# Varying a nanobody against a cyanobacterial glycosyl transferase

The starting design was a nanobody modelled against a group 1 glycosyl transferase from Cyanophyceae, held through its CDR2 and CDR3 loops. All structures and binding effects described here are computed predictions, not experimental findings.

Target sequence: MKIAQVAPLWERVPPPSYGGIELVVSHLTDELVRRGHEVTLFASGDSQTLADLKAVYPLALRLDKYVQDYAGYETLELSQVYQHAAEFDIIHSHVGITAKQFINKLSKATFI

Starting nanobody: EVQLVESGGGLVQPGGSLRLSCVGSGRTSDISMMGWYRQAPGQEPEFLARINTYGLTYYADSVKGRFTISRDLAKSTVYLQMDYLKPEDTAVYYCNARTAYSFEKAWGQGTQVTVSS

Here is the predicted structure of the unmutated complex.
């Protein structure tokens, strides 16, 4: 299957030390690749993955002290997912989708 | 933009080996993944192997154990070592490259591999 994994941008995937959701995303993403799925990971550009990485920012947002609009970058990431939604059979979002226009335009199965 | 040139194809006997090279030029610093595909006449393209900038590799089951992908980051070059070649490996072999910041893929023009007695 063609699978999109959508991660938060605060921390890279996998996180450098401790991580909740980012560590779970890392293990799941790589396991899906090992099972033969075509996986795209949307995450910060410093992430390390077996999947095809797509990023809207080159670093985890935590690392850039000049970034103040974290929700803006997450919205940009979700917009990229939306623009390419037809390329995926399943979209697994670990980022909340709060706007109805994104949900209505994501015609694929979405898991939060 | 990134341009890719494959080389190293040719005619080889069954059981033989070849090493393919793919040299990137242009904006190669943005490359996050490089890979190899092949297409035989009348067939769909087949994924073979890929490698990211961290050295993590992935192989199709059809070539696992016989093909090895590797890279030289300083030269923006990826290699495909092909061992124990079979007539079924006869195809045009293509290199591609991807970046994390675009959905566009760069493709080479391909190199012919022919495995025949």
């Amino acid at each position: 299957m063609k699978i999109a994994q959508v991660a938060p941008l605060w921390e890279r995937v996998p996180p450098p030390s401790y991580g909740g959701i980012e560590l779970v995303v890392s293990h799941l993403t790589d396991e899906l690749v090992r099972r033969g799925h075509e996986v795209t990971l949307f995450a910060s550009g410093d992430s390390q993955t077996l999947a095809d990485l797509k990023a809207v920012y080159p670093l985890a947002l935590r690392l850039d002290k000049y970034v103040q609009d974290y929700a803006g970058y997450e919205t940009l990431e979700l917009s990229q997912v939306y623009q390419h939604a037809a390329e995926f059979d399943i979209i697994h979002s670990h980022v909340g989708i709060t706007a109805k226009q994104f949900i209505n335009k994501l015609s694929k199965a979405t898991f939060i | 933009e990134v341009q890719l040139v494959e080389s190293g194809g040719g005619l080889v006997q069954p059981g033989g080996s070849l090493r393919l090279s793919c040299v990137g030029s242009g904006r190669t610093s943005d490359i996050s993944m490089m890979g190899w595909y092949r297409q035989a006449p009348g067939q769909e393209p087949e994924f073979l192997a890929r490698i990211n900038t961290y050295g993590l590799t992935y192989y199709a089951d059809s070539v696992k154990g016989r093909f090895t992908i590797s890279r030289d980051l300083a030269k923006s070059t990826v290699y495909l070592q092909m061992d124990y070649l079979k007539p079924e490996d006869t195809a045009v072999y293509y290199c591609n490259a991807r970046t994390a910041y675009s959905f566009e893929k760069a493709w080479g023009q391909g190199t012919q591999v022919t495995v025949s007695s």

Numbering is sequential along each chain, without an antibody scheme. In CDR2, R50, N52 and Y58 hydrogen-bonded to the backbone of target L50, T49 and V33, respectively, while Y54 and L56 lay against the target's Q48–L50 loop. In CDR3, R98 formed a salt bridge with target D52, residues 99, 100 and 102 hydrogen-bonded to target K54 and A55, Y101 touched target A55 and P58, and F103 rested on target F42, K54 and H84.

Each variant was made from the best design so far, called the parent. Changes always refer to the nanobody.

## 1. R50F and R98Y

The prediction for R50F with R98Y was that binding fell sharply. R50 had hydrogen-bonded to the backbone of target L50, and R98 had paired with target D52. Neither aromatic replacement carries a positive charge, and the variant could not be placed reliably. Either loss, or both, may have been responsible.

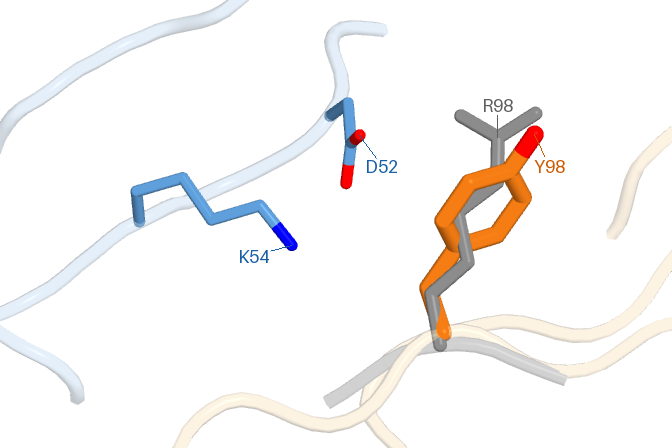
R98Y laid onto the parent's pose near target D52 and K54, with the old side chain gray, the new one orange and target residues blue. The close-ups each come from a single predicted structure, whose polar contacts are dashed; a bond that most other predictions lack is treated as absent in the text.

## 2. Y54N

The nanobody bearing Y54N was predicted to perform like the parent. The tyrosine had packed against target Q48; asparagine kept that contact and added a hydrogen bond to it. The bond may merely have offset the smaller contact surface, and Y54 was retained.

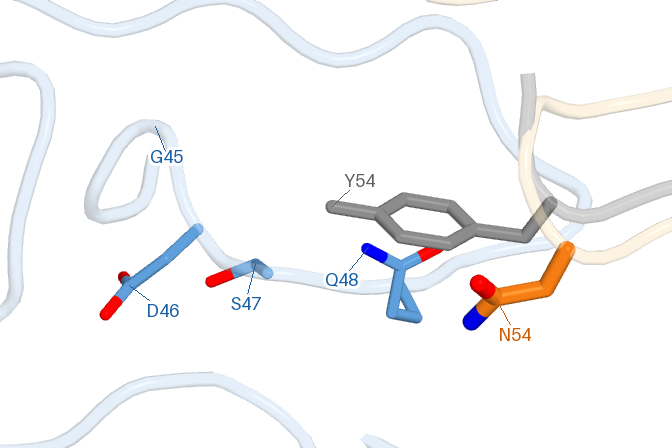
Y54N beside target G45 to Q48.

## 3. Y58Q

Compared with the parent, Y58Q was computed to bind worse. Tyrosine had both covered target V33 and hydrogen-bonded to its backbone. Glutamine only grazed target V33, G36 and H37, and the nanobody's R50 lost its hydrogen bond too. A polar amide was probably a poor partner for the nonpolar valine.

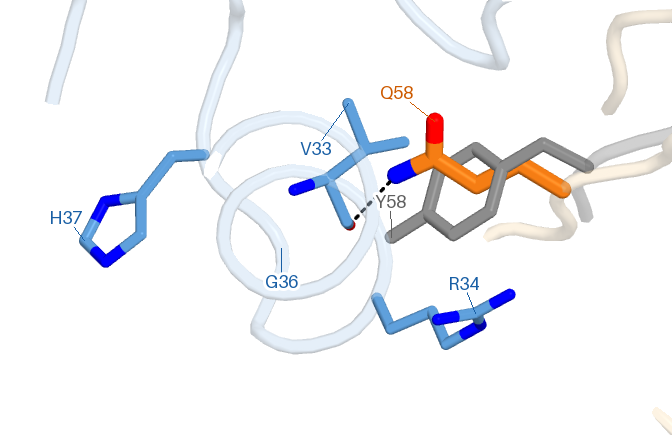
Y58Q near target V33, R34, G36 and H37.

## 4. F103Y

F103Y weakened the predicted affinity. Phenylalanine had nestled against target F42, K54 and H84, whereas the tyrosine variant had no dependable pose. The added hydroxyl may have been crowded there, or shielded from water without a bonding partner.

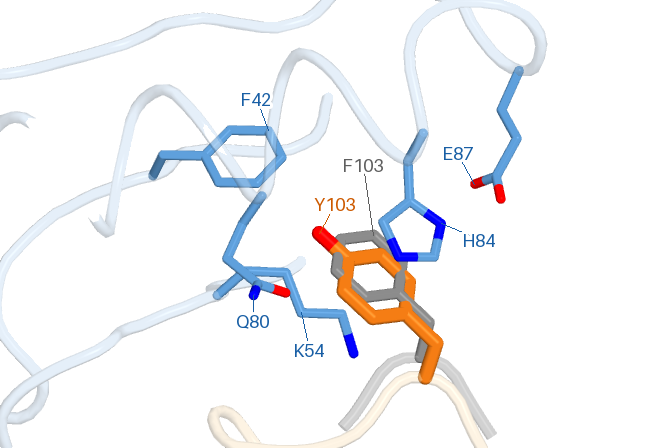
F103Y among target F42, K54, Q80, H84 and E87.

## 5. Y54P

The outcome of Y54P was a predicted loss of binding. No trustworthy model emerged to show what replaced the tyrosine's contact with target Q48. Since asparagine had been tolerated, the likelier cause was proline's constrained backbone distorting CDR2.

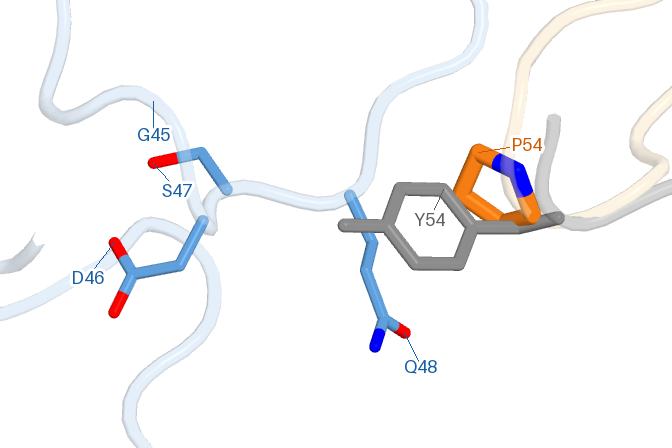
Y54P laid onto the parent's pose, beside target G45 to Q48.

## 6. S32F and Y54Q

Together, S32F and Y54Q greatly lowered the computed affinity. S32, in CDR1, had just brushed target L53, and Y54 had lain on target Q48. The variant's position was uncertain. Glutamine resembles the tolerated asparagine, which casts suspicion on the bulky phenylalanine, but neither change was tested alone.

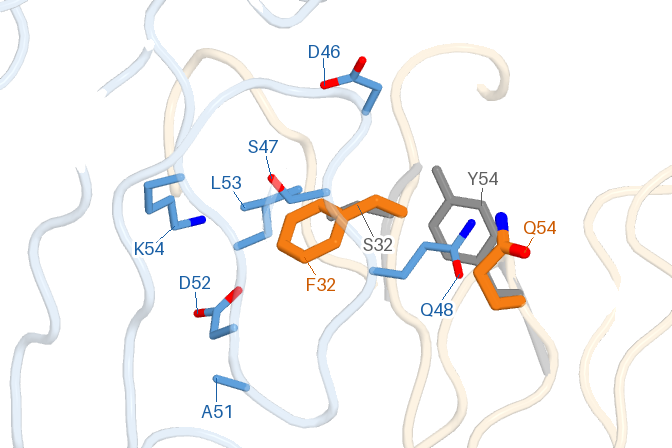
S32F and Y54Q laid onto the parent's pose, near target D46 to Q48 and A51 to K54.

## 7. Y54W

For Y54W, the forecast was that binding stayed level. Tryptophan leaned on target Q48 as tyrosine had, and its larger ring system found no new partner. This polar loop appeared to offer little reward for extra aromatic surface, so the parent stood.

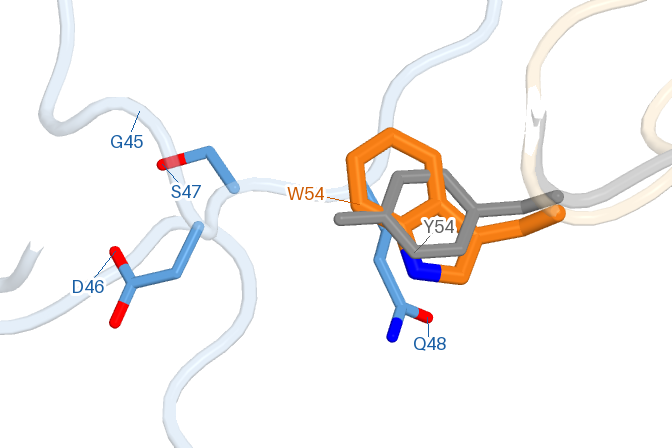
Y54W beside target G45 to Q48.

## 8. Y58L

The variant bearing Y58L outperformed the parent in the predictions. Leucine gave up the hydrogen bond to the backbone of target V33 but still packed against that residue. Taken with Y58Q, this suggested that nonpolar contact mattered more here than hydrogen bonding. Y58L was carried forward.

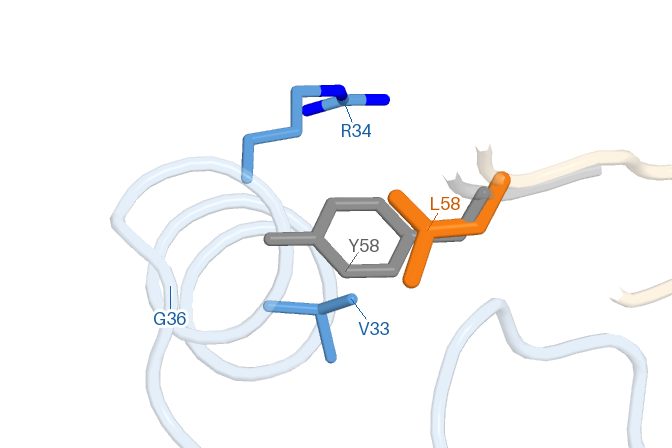
Y58L near target V33, R34 and G36.

## 9. M33R

Set against the new parent, M33R was predicted to be about equivalent. The CDR1 methionine had made only glancing contact with target L50 and A51. Arginine reached target D52 but formed no salt bridge, perhaps because the nanobody's R98 already paired with that carboxylate. The change was not kept.

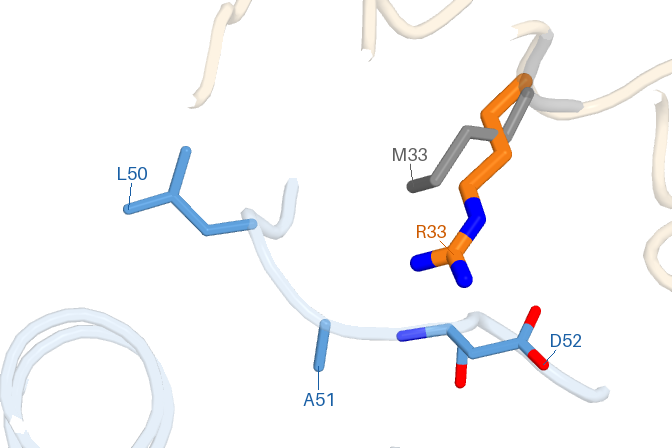
M33R near target L50, A51 and D52.

## 10. L56K

L56K left the modelled affinity essentially as it was. In CDR2, leucine had rested on target T49; lysine instead lay along target L50 and formed a salt bridge with target D30. Meanwhile, the nanobody's R98 lost its packing against target D52. Gains and losses may have cancelled, particularly as surface salt bridges compete with water. L56 stayed.

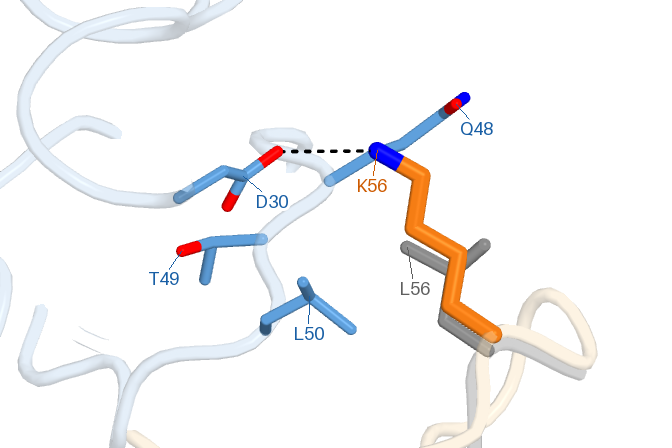
L56K near target D30, Q48, T49 and L50.

## 11. R98M and F103I

The result of R98M with F103I was a large predicted loss of binding. Methionine could not supply arginine's charge to target D52, and branched isoleucine lacked the flat ring that had met target F42, K54 and H84. No convincing pose remained, and the two effects could not be separated.

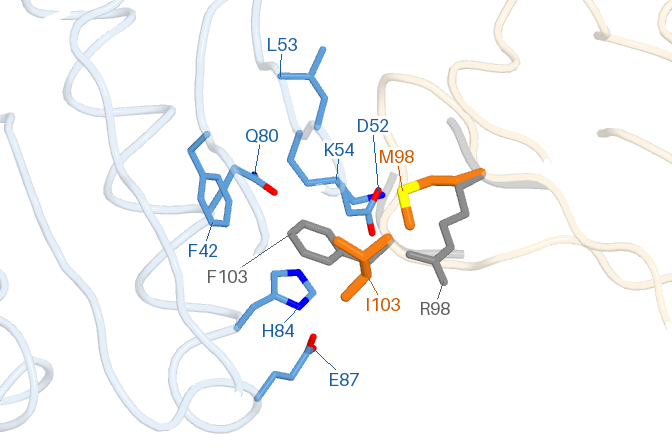
R98M and F103I laid onto the parent's pose, near target F42, D52, L53, K54, Q80, H84 and E87.

## 12. A100W

A100W kept the computed affinity roughly unchanged. Tryptophan preserved alanine's contact with target L53 and its backbone hydrogen bond to target A55, and also spread over target G45, A55 and P58. The nanobody's S32, M33 and F103 gained contacts, but its L58 came away from target V33 and its Y101 from target A55. The large ring seemed to redistribute contacts without net benefit, and it was not adopted.

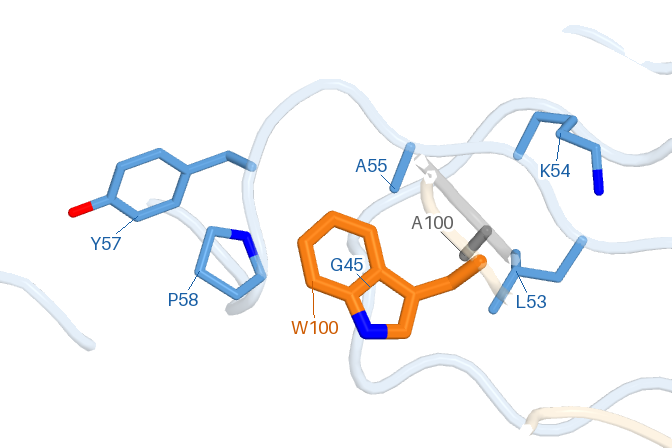
A100W among target G45, L53, K54, A55, Y57 and P58.

## 13. N52S and A100L

The prediction for N52S with A100L was that binding rose. Serine lost asparagine's hydrogen bond to the backbone of target T49 and scarcely reached that residue. Leucine kept alanine's interactions with target L53 and A55 and extended to target G45. Elsewhere, the nanobody's M33 settled onto target L50, while its L58 left target V33. Better filling by leucine is plausible, but neither change was isolated. Both were carried forward.

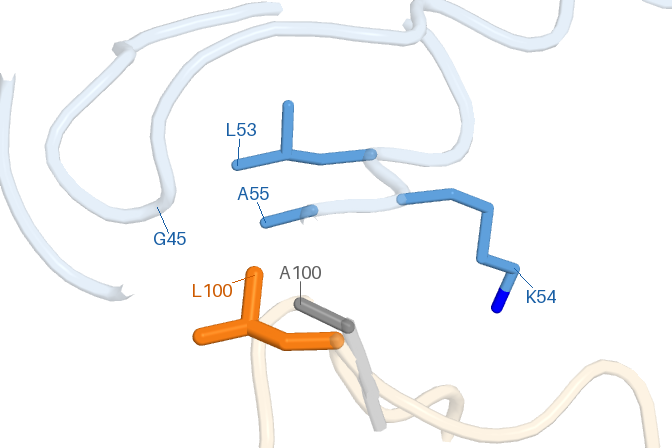
A100L among target G45, L53, K54 and A55.

## 14. F103Q

The nanobody bearing F103Q was predicted to fall far short of the parent. With a flexible amide replacing the ring that had lain on target F42, K54 and H84, no reliable placement was found. Like F103Y, this suggested that the site disfavored polar groups.

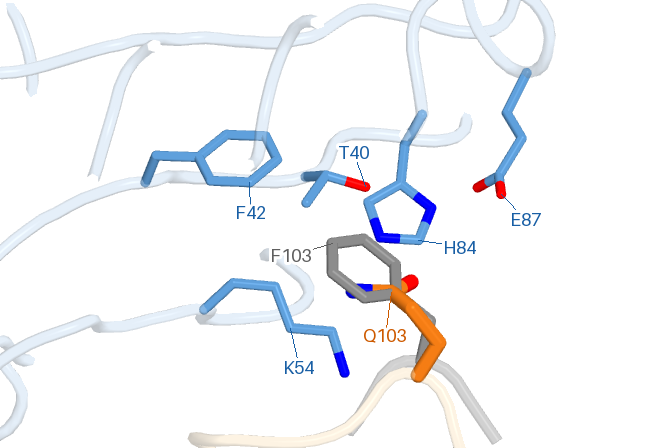
F103Q among target T40, F42, K54, H84 and E87.

## 15. T99F

Relative to the parent, T99F was computed to bind better. Both residues hydrogen-bonded to target K54 through their backbone, and the ring added no contact of its own, so direct contacts did not explain the gain. It may have shifted CDR3: the nanobody's L100 now packed on target A55 and its L58 returned to target V33, although its M33 left target L50. T99F was carried forward.

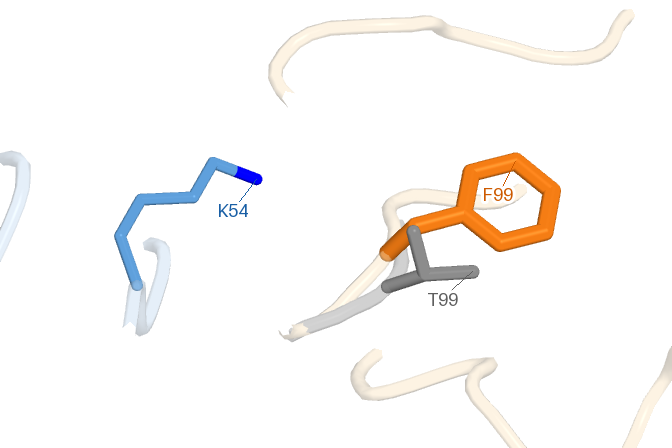
T99F beside target K54.

## 16. L100V and F103S

L100V with F103S severely weakened the predicted affinity, and the variant could not be positioned with confidence. Valine shortened the side chain that had spanned target G45, L53 and A55, while serine removed the ring from target F42, K54 and H84. Earlier results at position 103 made serine the stronger suspect, though valine may have contributed.

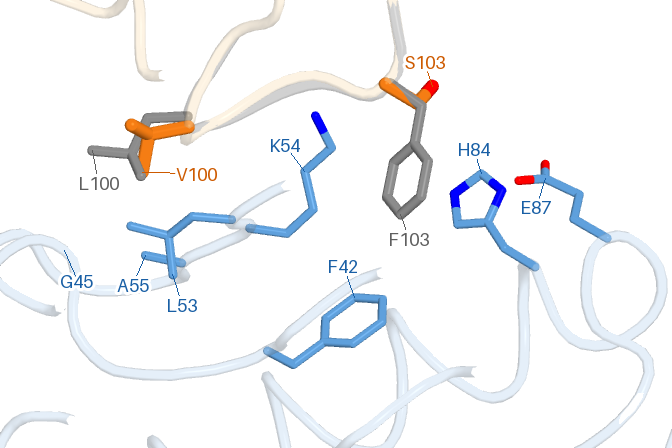
L100V and F103S near target F42, G45, L53, K54, A55, H84 and E87.

## The resulting design

The best design was variant 15, combining N52S, Y58L, T99F and A100L. It was predicted to bind far better than the starting nanobody, with moderate confidence in the modelled interface.

Final nanobody: EVQLVESGGGLVQPGGSLRLSCVGSGRTSDISMMGWYRQAPGQEPEFLARISTYGLTLYADSVKGRFTISRDLAKSTVYLQMDYLKPEDTAVYYCNARFLYSFEKAWGQGTQVTVSS

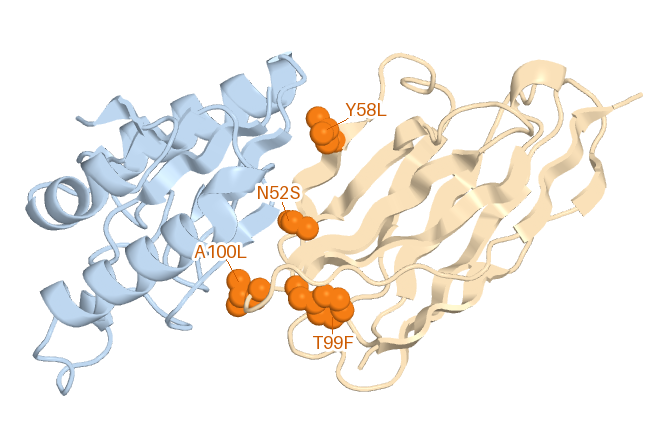
The whole final complex, with the target pale blue, the nanobody pale orange and the side chains that differ from the start as orange spheres.

## What this target wants from a binder

The predictions favored a CDR3 bonded to target K54 and A55 through the backbone of nanobody residues 99, 100 and 102, with phenylalanine at 103 against target F42, K54 and H84. Every variant that replaced F103 fared worse, even with tyrosine. Phenylalanine was also preferred over threonine at 99. Leucine at 100 suited the patch around target G45 and L53, although its benefit was seen only alongside N52S.

R98, paired with target D52, and R50, bonded to the backbone of target L50, appeared worth preserving, though each was replaced only in double changes. In CDR2, the models favored nonpolar leucine at 58 against target V33, while position 54 accepted tyrosine, asparagine or tryptophan.

The predictions argued against glutamine at 58, proline at 54 and, more tentatively, a bulky ring at 32. Positive charge at 33 or 56 and tryptophan at 100 made new contacts but brought no expected gain in binding.